User: What surface does the binder cover on this peptidase C39-like domain-containing protein from Jeotgalibacillus?
Target: MKMKRIIQNVAGFSQYDVPLSHRGKNSACGPTAIATILNYHYPHSEPADQWQKKWYVNSKTGWFGLSARKMSRTLNELGFSTKVKKKMFIQSYMHEIEHNRPAAIKFDQWTSFRWFSSEYKYRYHWVTGVGYEVTDDDFFLLALDHGKQKDAIRRISFSVNAQILSLVTFSPEK
Starting binder, a 74-residue minibinder: SAYEDLAEQGFSAEEIETFKTRYFDKYEDADDDLEALRKIIEETRGNPRLHAAIQRIYRAVEADQAAESGEPPQ

The predicted pose of the binder on its target:
């Protein structure tokens, strides 16, 4: 079965635009995913860099970065409805995309030394999933990776990266 | 990331994973980086190379937080 879905009008952010030190910019991929997803769901008038910094601060991102559990916990404490999904990743992710809900995807090879590989697209990084593509051979994540080309959508193999992925879903009911 | 910082200081992936399990995992969800790092500094006194690396990281994080708030680091 072949199909492709992309959520329209998800504006990208570059983590390197956040008004923080070099270390802060390099740690900002999680908060940038939050900023991207909430910008899609909730109109606001904040400048892009201040919006990103807001979510860096509110997520309590720090030297350890931002774990999927901490992202979900801190956002839920602020009144958002989020969940961490590890099992049935493809099914959960497709469900979100089909309902026009971008999702945060974490790549983290440090969860176990048994999962180390040079083939992963990212060894430690957050991206914003905005779509998917199914081919005969693989499932592809279509994602904003928060790099310098902020609106560029990357096509990322699920099968190559599956072992190190976590998903955080956002349900904008409020 | 924390892991990239340690890799830049010359620690191997295997070493970093060991440190994650022994020292970092219980602080992964902490809200206060400097408090967590102070505790890790105390816990790593038996590993001089890691202890020195964490002290350097503590000072860098402290300086970053002071710059963001406009307050001098301690």
């Amino acid at each position: 079965m072949k199909m492709k879905r992309i959520i329209q009008n998800v504006a990208g952010f570059s983590q390197y635009d956040v008004p923080l030190s070099h270390r802060g910019k390099n740690s900002a991929c999680g908060p940038t995913a939050i900023a991207t997803i909430l910008n899609y769901h909730y109109p606001h008038s904040e400048p892009a860099d201040q919006w990103q910094k807001k979510w860096y601060v509110n997520s309590k991102t720090g030297w350890f970065g931002l774990s999927a559990r901490k992202m979900s916990r801190t956002l839920n404490e602020l009144g958002f409805s989020t969940k961490v999904k590890k099992k049935m990743f493809i099914q959960s992710y497709m469900h979100e995309i089909e309902h026009n809900r971008p999702a945060a995807i974490k790549f983290d090879q440090w969860t176990s030394f048994r999962w180390f590989s040079s083939e992963y697209k990212y060894r430690y990084h957050w991206v914003t999933g905005v779509g998917y593509e199914v081919t005969d051979d693989d499932f592809f994540l279509l994602a904003l990776d928060h790099g310098k080309q902020k609106d560029a959508i990357r096509r990322i193999s699920f099968s190559v990266n599956a072992q190190i992925l976590s998903l955080v879903t956002f349900s904008p009911e409020k | 990331s924390a892991y990239e910082d340690l890799a830049e200081q010359g620690f191997s992936a295997e070493e970093i994973e060991t440190f994650k399990t022994r020292y970092f995992d219980k602080y992964e969800d902490a809200d206060d980086d400097l408090e967590a790092l102070r505790k890790i500094i105390e816990e790593t006194r038996g590993n001089p190379r890691l202890h020195a690396a964490i002290q350097r990281i503590y000072r860098a994080v402290e300086a970053d937080q002071a710059a963001e708030s406009g307050e001098p680091p301690q």

Expert: It covers mostly loops, including the target's aromatic W63, F64 and W110, with basic R23, R69, K70 and R73 on nearby helices. Every structure and effect here comes from prediction, with no binding measured.

User: What happens to binding if we go with D33Y/I57W in the binder?

Expert: Predicted binding gets much weaker. In the parent sequence, the best design so far, D33 in helix 3 hydrogen-bonds to the target's W63 backbone, and I57 in helix 4 touches W63. The mutant cannot be placed reliably. Two bulky rings may crowd this site, but their effects cannot be separated.

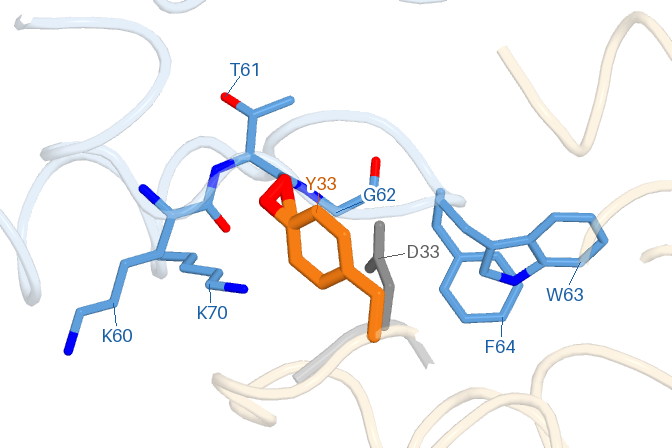
D33Y beside target G62, W63 and F64, with the old side chain gray, the new one orange and target residues blue. Here and below, any dashes link polar atoms that lie close in one sampled model; only those that persist from model to model count as bonds in the text.

User: Should A13L be avoided?

Expert: Not necessarily; it is predicted to be neutral. Leucine in helix 2 meets target W110 and F116 just as alanine does, so the extra bulk finds no new partner. The parent sequence stays.

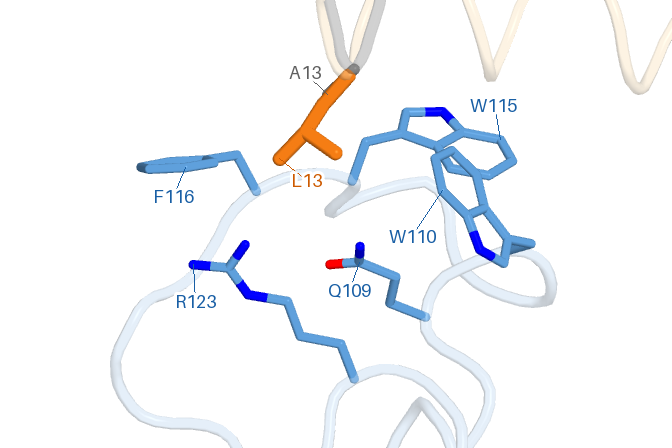
A13L near target W110 and F116.

User: Suppose we introduce A2F. How does binding respond?

Expert: It stays about level in the model. Phenylalanine in helix 1 keeps alanine's backbone hydrogen bond and contact with target W63, and also reaches F64. Binder I16 loses target W110, perhaps offsetting that gain. A2 is retained.

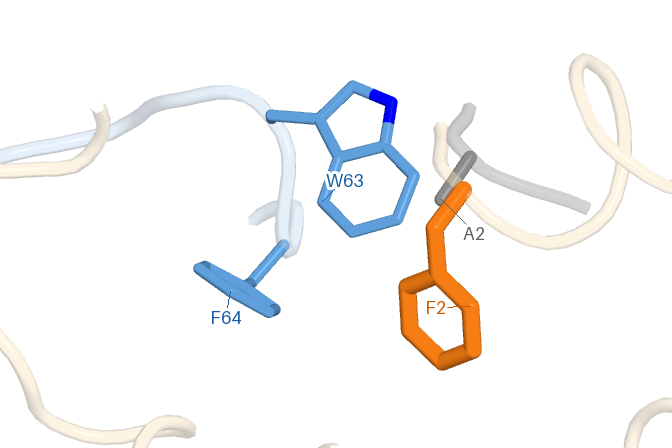
A2F with target W63 and F64.

User: What if we go with D29Y?

Expert: Predicted binding weakens. D29 in helix 2 hydrogen-bonds to target S67 and forms a salt bridge with R69. Tyrosine trades these for contact with K70 and R73, while binder D31 loses its salt bridge to R73. This basic patch seems to prefer a carboxylate, so D29 stays.

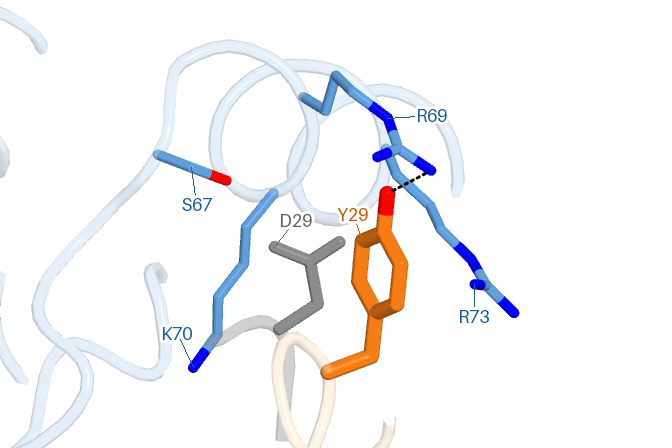
D29Y among target S67, R69, K70 and R73.

User: Should D5R be avoided?

Expert: Yes, binding is predicted to drop. D5 in helix 1 pairs with target R23 and hydrogen-bonds to W63. Arginine loses both bonds and puts a positive charge beside R23, which probably explains the decline.

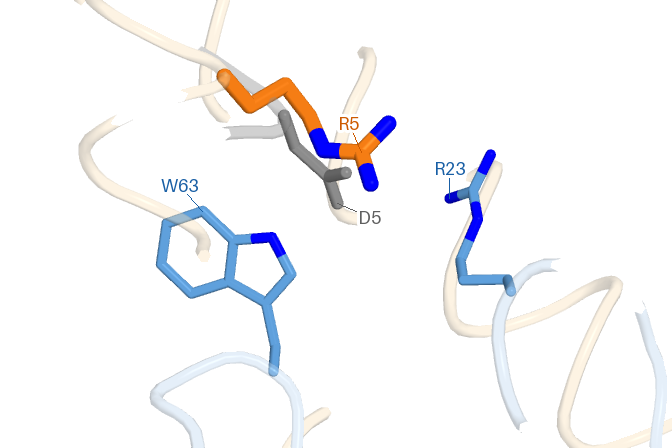
D5R beside target R23 and W63.

User: Say we introduce Y27L. What happens to binding?

Expert: It increases in the model, and this mutant becomes the parent sequence. Both side chains touch target F64 from helix 2. Elsewhere, binder K20 gains a salt bridge to target D108 and E28 reaches L66, while S1 and A2 lose contacts. The smaller leucine may let the binder settle differently.

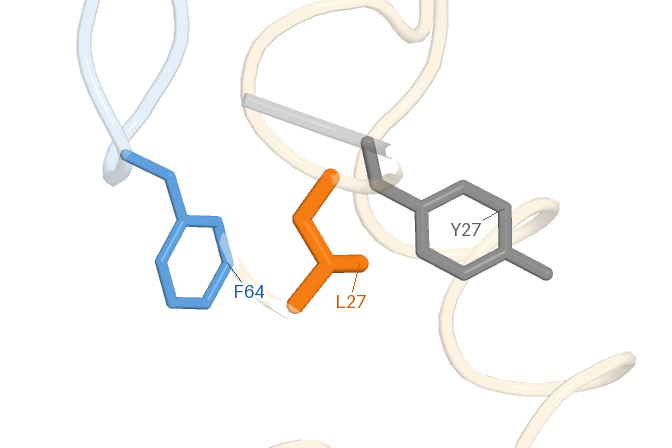
Y27L against target F64, with the old binder laid onto the new pose.

User: What happens if we go with Y3F/K20M/D32E/D64Y?

Expert: Predicted binding improves, and all four carry forward. In helix 4, D64 only grazes the target in the parent sequence, whereas tyrosine lies against R23, G24 and W63 and hydrogen-bonds to Y56. Binder F3 and M20 both keep target W110, giving up Y124 and the D108 salt bridge respectively. Loop residue E32 just brushes target K60. The new tyrosine is a plausible contributor, but no mutant isolates it.

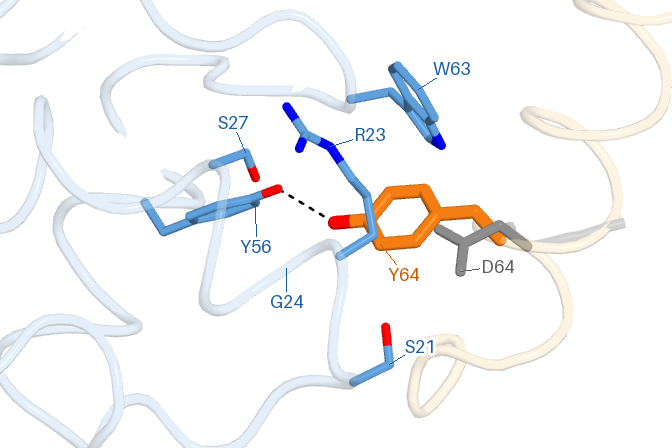
D64Y with target R23, G24, Y56 and W63.

User: Should E62R be avoided?

Expert: Not necessarily; little change is predicted. Neither side chain at this helix 4 position makes lasting contact with the target, which may be why reversing the charge is tolerated. E62 stays.

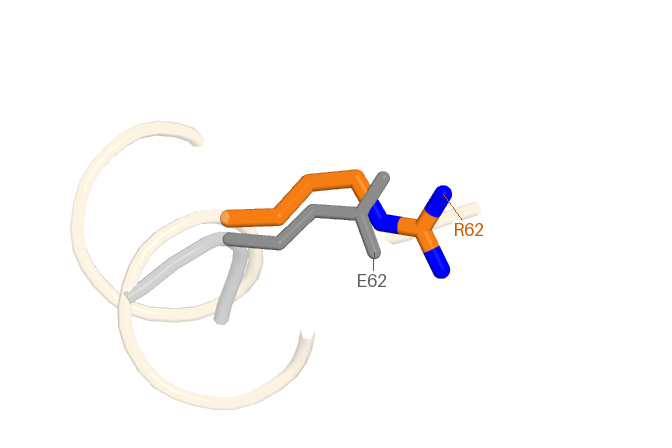
E62R, with no target residue close enough to draw.

User: Suppose we introduce F19L/M20K/F24L/E28G. What does binding do?

Expert: It falls sharply in the model. All four sit in helix 2. In the parent sequence, E28 forms a salt bridge with target K106 and a hydrogen bond with Y124; glycine offers only backbone bonds to S67. Binder L19 hardly reaches target F64, L24 leaves it for W110, and K20 still touches W110. Losing both polar anchoring and aromatic packing probably hurts.

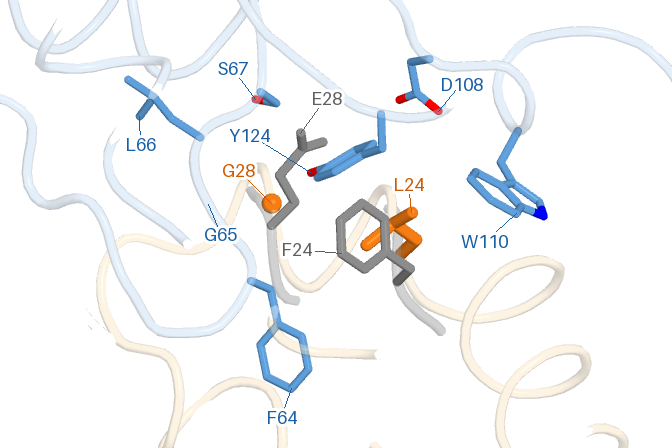
E28G and F24L near target F64, S67, W110 and Y124.

User: What happens to binding if we go with K26R/D33E?

Expert: It is predicted to improve, giving a new parent sequence. Binder D33 hydrogen-bonds to the target's W63 backbone and touches F64. The longer glutamate bonds to the backbone of both and lies along G62 to F64. Position 26 has no lasting target contact either way, so E33 is the likelier cause, though it is not tested alone.

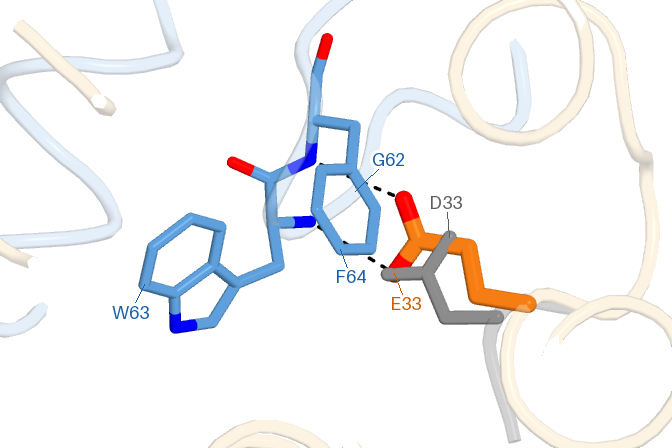
D33E along target G62, W63 and F64.

User: Should A30L/E68Y be avoided?

Expert: Yes, predicted binding drops steeply. In the parent sequence, loop residue A30 bonds through its backbone to target K70, and E68 in helix 4 touches L20 and hydrogen-bonds to S21. The mutant has no dependable docking position, so crowding or lost hydrogen bonds remain guesses.

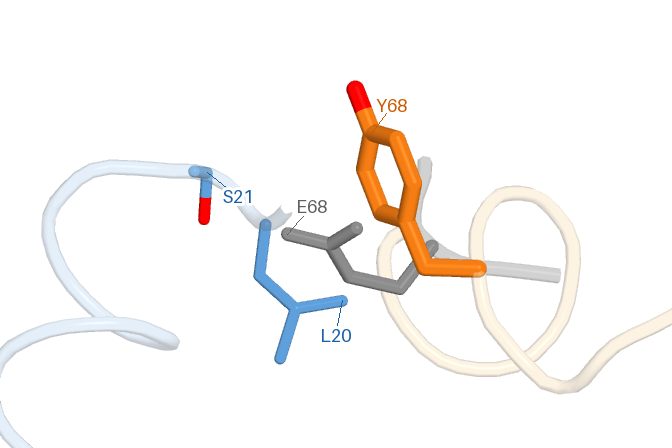
E68Y near target L20 and S21, with the mutant laid onto the earlier design's pose.

User: Say we introduce D5R/L6I/E28R/A30V. How does binding fare?

Expert: Far worse in the prediction, with no reliable placement. The arginines replace the binder's acidic partners for target R23 and K106, so repulsion is plausible, and D5R is already unfavorable alone. The replacements at L6, which touches target W63, and at A30 cannot be judged separately.

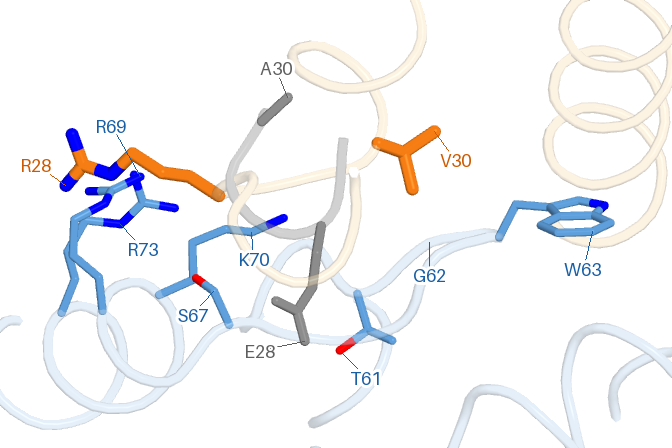
E28R and A30V near target S67, R69 and K70, with the mutant laid onto the earlier design's pose.

User: What if we go with E28Q/D31A/E33R/A60L?

Expert: Predicted binding gets much weaker, and the binder's position is uncertain. The mutant removes the charges that pair E28 with target K106 and loop residue D31 with R73, plus the E33 carboxylate that grips the target backbone. Those losses seem likelier causes than enlarging binder A60, which only skims W63.

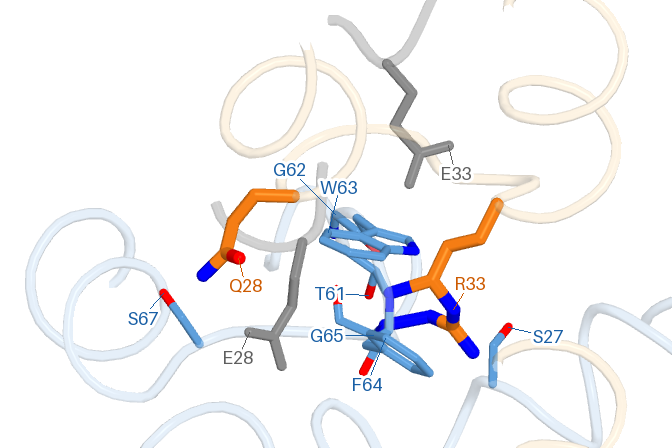
E28Q and E33R near target W63, F64 and S67.

User: Should F19A/M20Y/E28K/E33R be avoided?

Expert: Yes, a large drop is predicted, with no trustworthy pose. Two interface acids turn positive against a surface rich in basic residues, the binder's F19 ring no longer covers target F64, and M20 beside W110 becomes bulkier. Any of these could contribute.

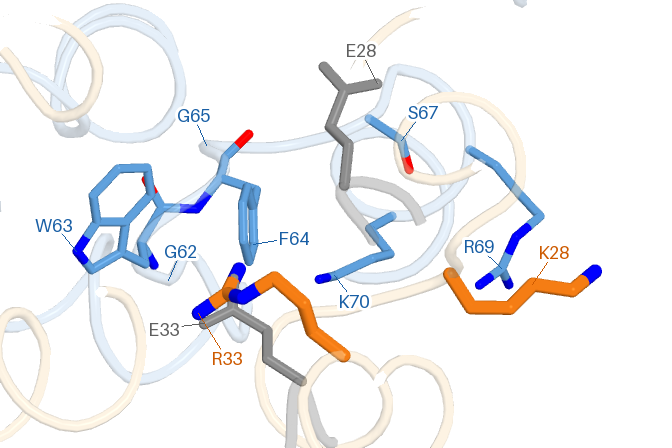
E28K and E33R near target W63, F64, S67 and K70, with the mutant laid onto the earlier design's pose.

User: Suppose we introduce F19L/M20Y/D31E/E33H. What happens to binding?

Expert: It decreases greatly in the model. Binder H33 touches target G62 and F64 but lacks glutamate's backbone hydrogen bonds, and L19 loses F64. E31 swaps target R73 for K60 and comes near acidic E77. Y20 keeps W110 and adds a hydrogen bond to D108, apparently too little to compensate.

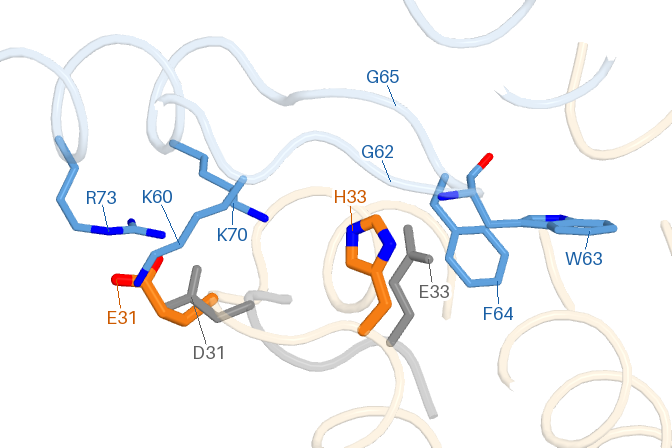
E33H and D31E near target K60, G62, F64 and R73.

User: Which design comes out best, and what does this target want?

Expert: The best carries Y3F/K20M/K26R/Y27L/D32E/D33E/D64Y and is predicted to bind far better than the start, with a confidently modelled interface.
Its sequence: SAFEDLAEQGFSAEEIETFMTRYFDRLEDADEELEALRKIIEETRGNPRLHAAIQRIYRAVEAYQAAESGEPPQ

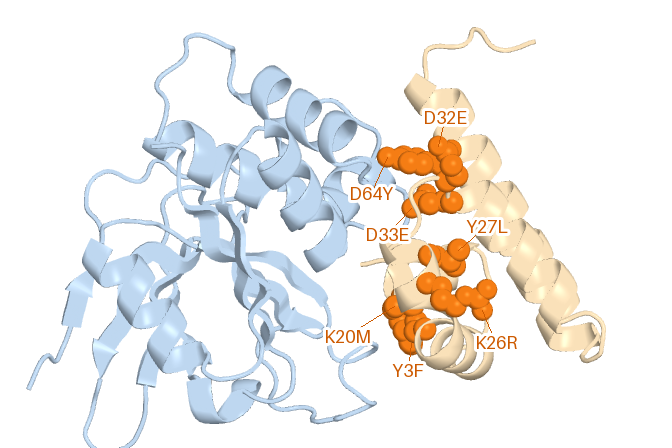
The final complex, with the target pale blue, the binder pale orange and side chains differing from the start as orange spheres.

The predictions favor hydrophobic cover for the target's aromatic loops: binder F19, F24, L27, L37, I57 and V61 around F64, L6 and Y64 against W63, and M20 against W110. They also favor binder acids, with D5 facing R23, E28 facing K106, D29 facing R69, D31 facing R73, E33 bonding to the W63 and F64 backbone, and E68 bonding to S21.

Extra bulk at binder positions 2 and 13 brings no clear predicted gain. Arginine at 5 and tyrosine at 29 are each disfavored alone. Replacing E28 or E33, or shrinking F19, also looks best avoided, although that evidence comes only from mutants with several replacements.